Q: What surface does this minibinder cover on its target, the bacterial DNA-invertase Hin?

Target: MEKAVCYVRVSTQEQALQGVSLEAQEERLRAYCTLQNLEIVAFFREEGVSASKPLHTRPEGKKLIEIVSKKQAAHVIALKLDRLFRDAIDALTCTRDWDQRGVSLHLVDMGGQTVNTATAMGRFFFSTMASFAELERNLIAERTTTALRHKKSHGEAYGPTPMGYDRAGDMLEANEEELGLIREMKSRREAGEPLRRIADWLNASGAPTKKGGRWYASTVSYVLQNALYS

Starting binder: SRERAKRFFEEFEEIAEKGENTPEKVMELFERYGMYEAVEYLEFIIENIRNSSGFFEGFAKLYEKMMEFYEREMR

Structure prediction before any mutation:
Amino acid sequence: MEKAVCYVRVSTQEQALQGVSLEAQEERLRAYCTLQNLEIVAFFREEGVSASKPLHTRPEGKKLIEIVSKKQAAHVIALKLDRLFRDAIDALTCTRDWDQRGVSLHLVDMGGQTVNTATAMGRFFFSTMASFAELERNLIAERTTTALRHKKSHGEAYGPTPMGYDRAGDMLEANEEELGLIREMKSRREAGEPLRRIADWLNASGAPTKKGGRWYASTVSYVLQNALYS
Amino acid sequence: SRERAKRFFEEFEEIAEKGENTPEKVMELFERYGMYEAVEYLEFIIENIRNSSGFFEGFAKLYEKMMEFYEREMR
């Protein structure tokens, strides 16, 4: 019988909500382990802990990670992604480390279905998430660069030049042609146009991205979410 | 059909092995296999990429649609 660790968590706010209780989660995870013929070697319960903290910084999460790193279990069982992880990057980083150690992640209720990272469907799900986690990572990097430039220079250019602006020595100056494109992109999106159609329009018009490449749905979304254009 | 589902997973694995599993390629693959609701949830995920609650909820919805496709094709 393969060995598993289970993890359940509720935030302080969630403690009052029906169906979210630690007891309800535990019942479901124990039933799952019985069905899958898994021996539970540890059951971790975090009460009043927000998902905003990475798993390894939580008191019980730290213990779970220690057991996994010591190879005392080959399966990690949780109800949903948001019981374990703060965000997509957190989930992918942790799951990849576990996969390299031969540890499977089981999510018992992802949209009414079970995810197991050792299965083809589970690998497909996390591979799909990886595509979007890379986008999230790029957005964070650009936001940090833009914020630092805005703070430090009040117009000094440092790092990648954002869409809508040009470098003029050490300064950023408005590029009215690019700002006009951004306004049109916003208008089309507010009217309900799909991101891919907006990208197609930009590509057909011959307008390159700031890096000189083609527009994709992710590129359009990235530009539209940038606070610089608020 | 079972064969159609098998081809879908083979195409995805090939893209992933080559490191070409970008959001755009994943959406294109879903469209070619008629998974239009999954594409809508992918767009929702992009819109909510900075909102962890929406991001995780979007992926749960996406997984549900992927499982519906799989079950339908395996019949």

A: A largely hydrophobic helical face, including target M121, F124, F125, M129 and F132, and a neighbouring patch around L81 to A88. All structures and outcomes here are computed, not measured. Each step is compared with the template, the best design so far.

Q: Is predicted binding enhanced by P to A at binder position 23?

A: No, diminished. This helix 2 residue still contacts target F132, but the binder shifts. The rigid proline ring may help seat it.

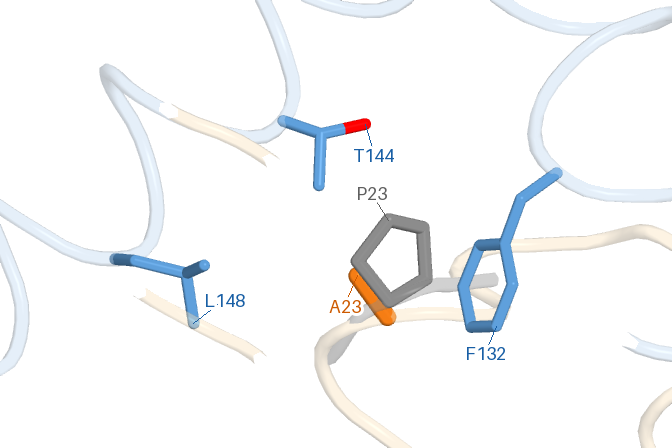
P to A at position 23 near target F132, with the old side chain gray, the new one orange and target residues blue. Here and below, any dashes link polar atoms that lie close in one sampled model; some don't hold up in repeat predictions, and the text doesn't count them.

Q: Does F to W at position 12 help or hurt?

A: Neither, in the prediction. The phenylalanine in helix 1 rests on target F124 and T128. Tryptophan keeps F124 and hydrogen-bonds to T128, with no net benefit.

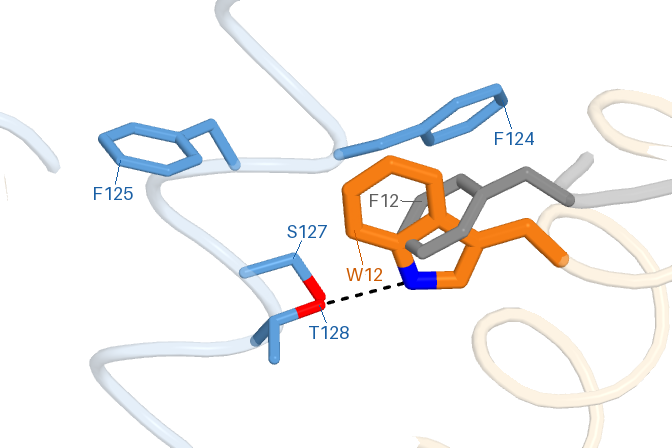
F to W at position 12, beside target F124, S127 and T128.

Q: After F to Y at position 12 and Y to F at position 63, does the binder attach better?

A: Yes, it is predicted to, and this becomes the template. Binder Y12 keeps target F124 and adds hydrogen bonds to S127 and T128. In helix 4, F63 retains the tyrosine's contacts with target Q113, V115, M121 and F125. A hydroxyl plausibly suits the first site better than the greasier second, though neither substitution can be credited alone.

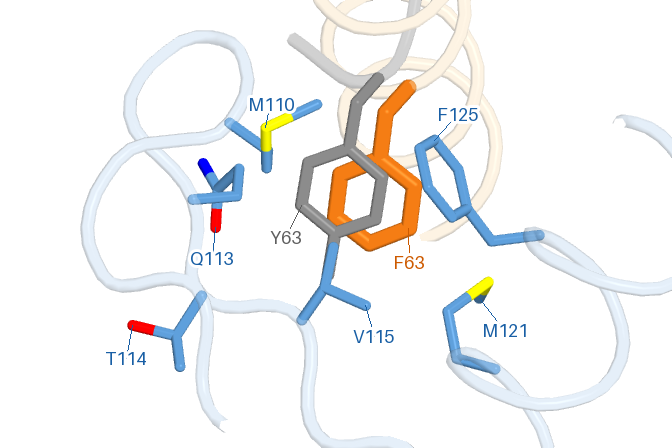
Y to F at position 63, among target Q113, V115, M121 and F125.

Q: Rate E to R at position 47 as positive, negative or null for predicted affinity.

A: Null, most likely. The helix 3 glutamate forms a salt bridge with target R189 and touches L195, whereas arginine finds no lasting partner. That bridge appears dispensable.

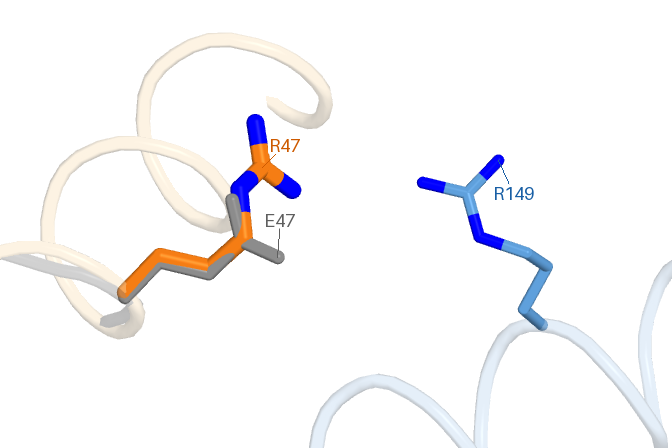
E to R at position 47, shown with target R149.

Q: What is the impact of R to Y at position 50 with F to Q at position 56?

A: Predicted binding strength drops sharply. Binder F56, in helix 4, lies against target L81, D82, F85, D87 and A88; glutamine holds only D82, with hydrogen bonding. In the loop, Y50 gives up the arginine's contact with target R143 and merely grazes I89 and R137. The binder shifts. Lost aromatic packing is a likely cause, though the substitutions are not separated.

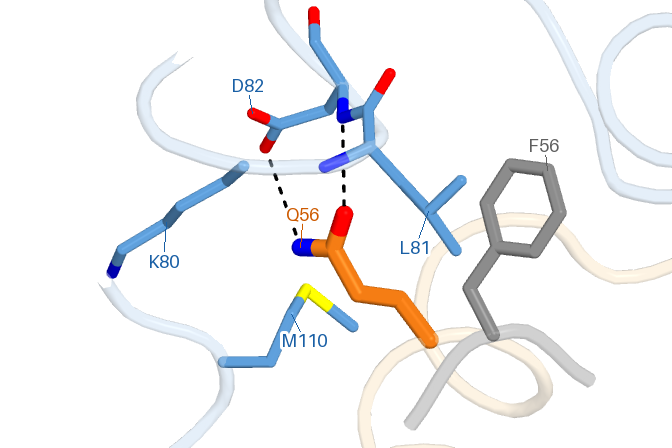
F to Q at position 56, near target L81 and D82.

Q: Which describes P to I at position 23 with E to Y at position 71: a stronger binder than the template, or a weaker one?

A: A much weaker one, as modelled. Binder I23 meets target S131 instead of F132 and L135, the binder moves, and its Y12 loses hydrogen bonding to T128. Position 71 goes from brushing target Q113 to no stable contact. Together with the alanine result, this suggests position 23 prefers proline.

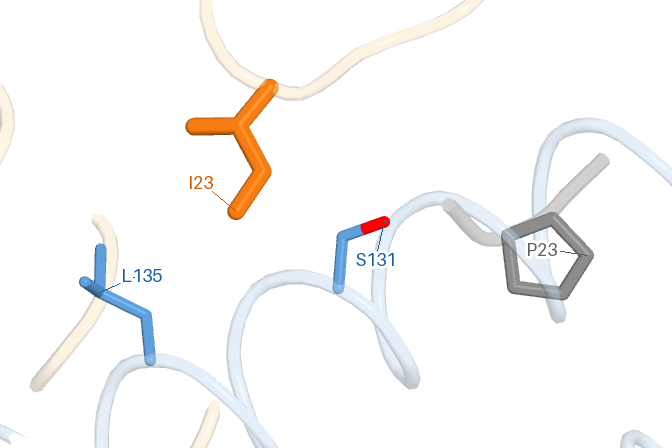
P to I at position 23, beside target S131 and L135.

Q: Is predicted binding enhanced by I to T at position 45?

A: No, greatly diminished. Both side chains reach target F132 from helix 3, but threonine brings a hydroxyl and less hydrophobic surface, probably a poor match for that ring. Binder F30 also loses target F124, and E24 loses Y216.

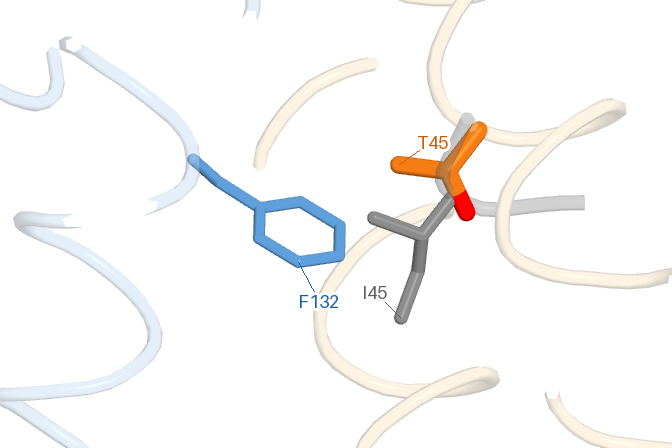
I to T at position 45, against target F132.

Q: Does A to L at position 16 help or hurt?

A: It hurts predicted binding. Either residue only skims target S127 from helix 1. The binder shifts, losing its Y12 hydrogen bond to S127 and its E31 salt bridge to target R196. The added bulk may be hard to accommodate.

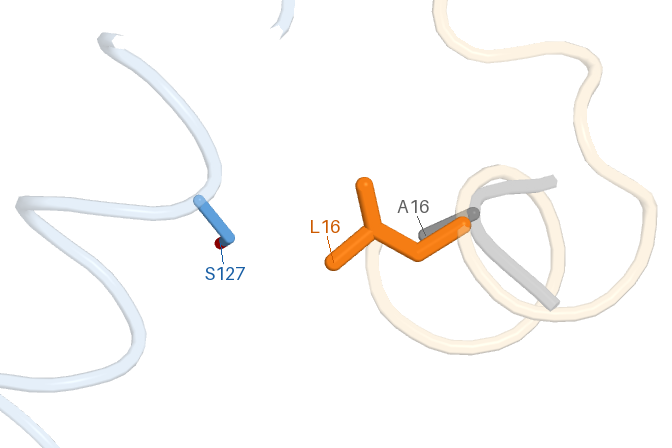
A to L at position 16, near target S127.

Q: After E to I at position 24 and F to I at position 55, does the binder attach better?

A: No, it is expected to attach far less well. Binder E24, in helix 2, touches target Y216 and hydrogen-bonds to S218; isoleucine does neither. F55, in helix 4, spans target A88, M129 and F132, while I55 hardly reaches A88. The binder shifts, and either loss could be responsible.

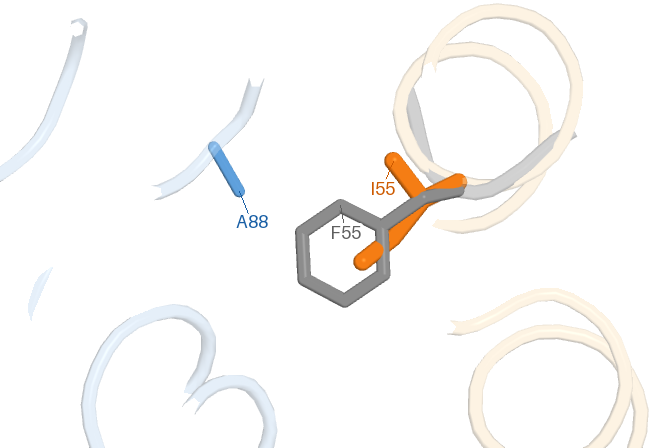
F to I at position 55, near target A88.

Q: Rate F to V at position 55 with F to T at position 59 for predicted affinity.

A: Strongly negative, most likely. The variant has no reliably predicted placement on the target. In the template, these rings together cover target A88, F125, T128, M129 and F132, which short, branched side chains presumably cannot do.

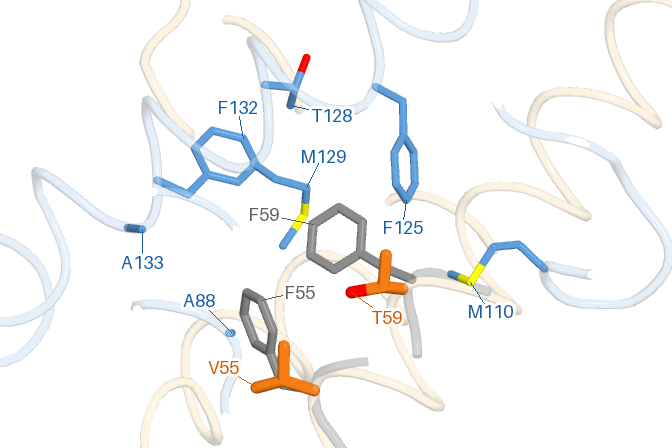
F to V at position 55 and F to T at position 59, with target A88, F125, M129 and F132.

Q: What is the impact of F to K at position 30?

A: Predicted binding strength decreases greatly, and again the binder's placement is uncertain. Binder F30 rests on target F124 from helix 2. A charge probably suits this hydrophobic spot poorly, and might also unsettle the binder's fold.

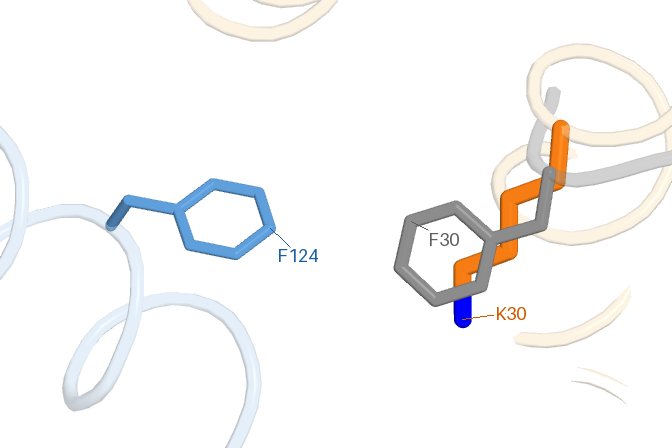
F to K at position 30, overlaid on the earlier design's pose beside target F124.

Q: Does I to A at position 45 with E to R at position 47 make a stronger binder or a weaker one?

A: A weaker one, by prediction. Binder A45 scarcely reaches target F132, R47 again loses R189 and L195, and the binder shifts. The arginine alone makes little difference, which points to position 45: like threonine, alanine offers less hydrophobic surface than isoleucine.

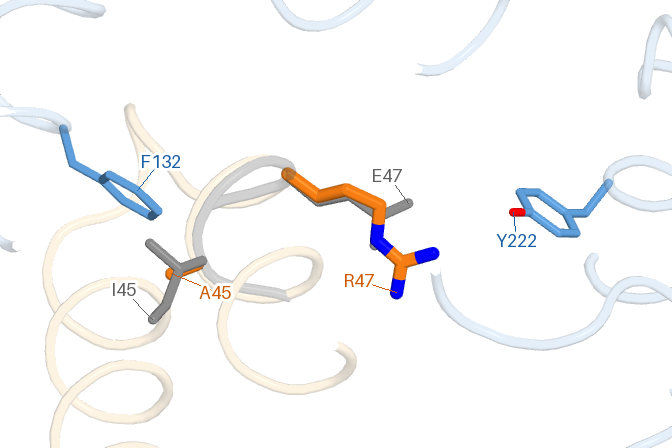
I to A at position 45 and E to R at position 47, with target F132 and Y222.

Q: Is predicted binding enhanced by N to L at position 21 with R to N at position 50?

A: Yes, enhanced, and both enter the template. At loop position 21, hydrogen bonds to target S127 and S131 give way to packing against S127. Binder N50 only brushes target E136, I140 and R143, but removes a positive charge from beside R143. Relieved repulsion may contribute, although the tyrosine variant also removes that charge and fares badly alongside its other substitution.

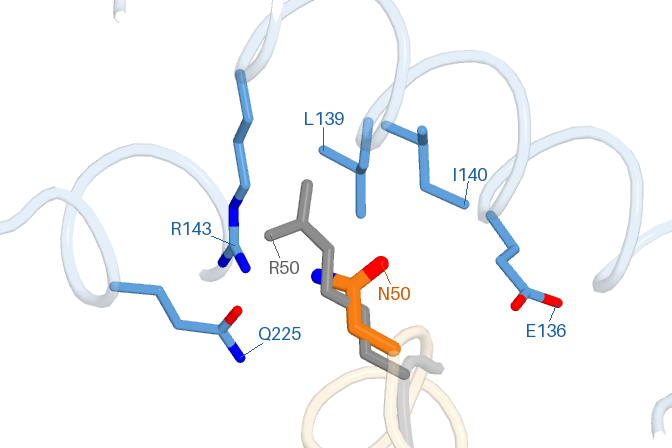
R to N at position 50, near target E136, I140 and R143.

Q: Does L to A at position 42 help or hurt?

A: It helps predicted binding and is carried forward. Alanine still contacts target F132 from helix 3, and binder S52 gains a hydrogen bond to the backbone of target R86. Less bulk here may let the binder settle more comfortably.

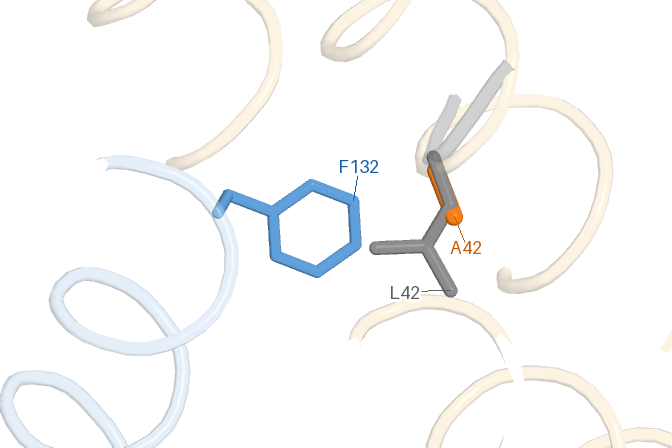
L to A at position 42, against target F132.

Q: After K to E at position 6 and E to Q at position 64, does the binder attach better?

A: Yes, it attaches better in the prediction, and both are kept. Position 6, in helix 1, has no stable target contact either way, and position 64, in helix 4, still just grazes target G111 and Q113. The contacts do not explain the gain.

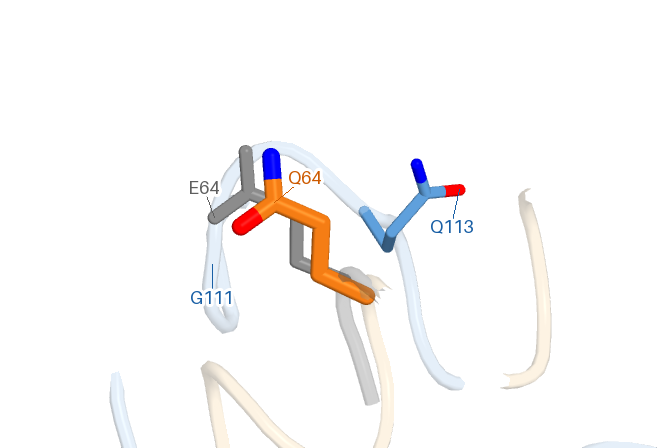
E to Q at position 64, near target G111 and Q113.

Q: Which design is best overall?

A: This last template, with a confidently modelled interface and far better predicted binding than the start. It carries E6, Y12, L21, A42, N50, F63 and Q64.

Final binder: SRERAERFFEEYEEIAEKGELTPEKVMELFERYGMYEAVEYAEFIIENINNSSGFFEGFAKLFQKMMEFYEREMR

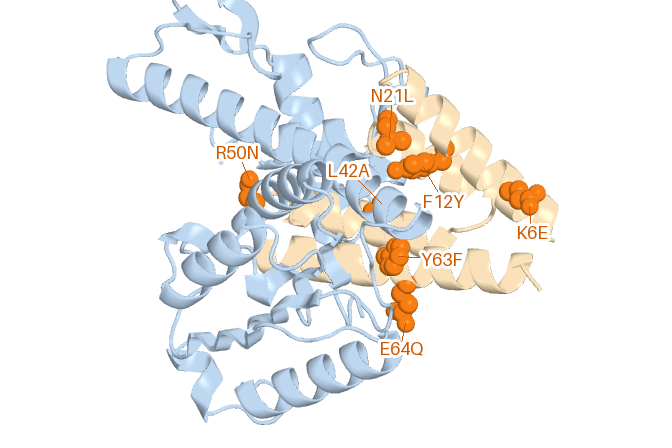
The final complex, with the target pale blue, the binder pale orange and the changed side chains as orange spheres.

Q: What does this target want from a binder?

A: The predictions favor aromatic coverage of its hydrophobic surface: binder F30 on target F124, F55 and F59 around M129, F56 on the L81 to A88 patch, and F63 by M121 and F125. The evidence for positions 55, 56, 59 and 63 comes from paired substitutions.

Around target F132, they favor proline at binder position 23, isoleucine at 45 and a small residue at 42. Near target S127 and T128, the favored combination is a hydrogen-bonding tyrosine at 12, alanine at 16 and leucine at 21. The best design also keeps E24 by target S218 and a neutral N50 by R143, while the salt bridge from position 47 seems optional.

They disfavor replacing the central rings with smaller, polar or charged side chains, removing proline 23, trimming position 45 and enlarging position 16.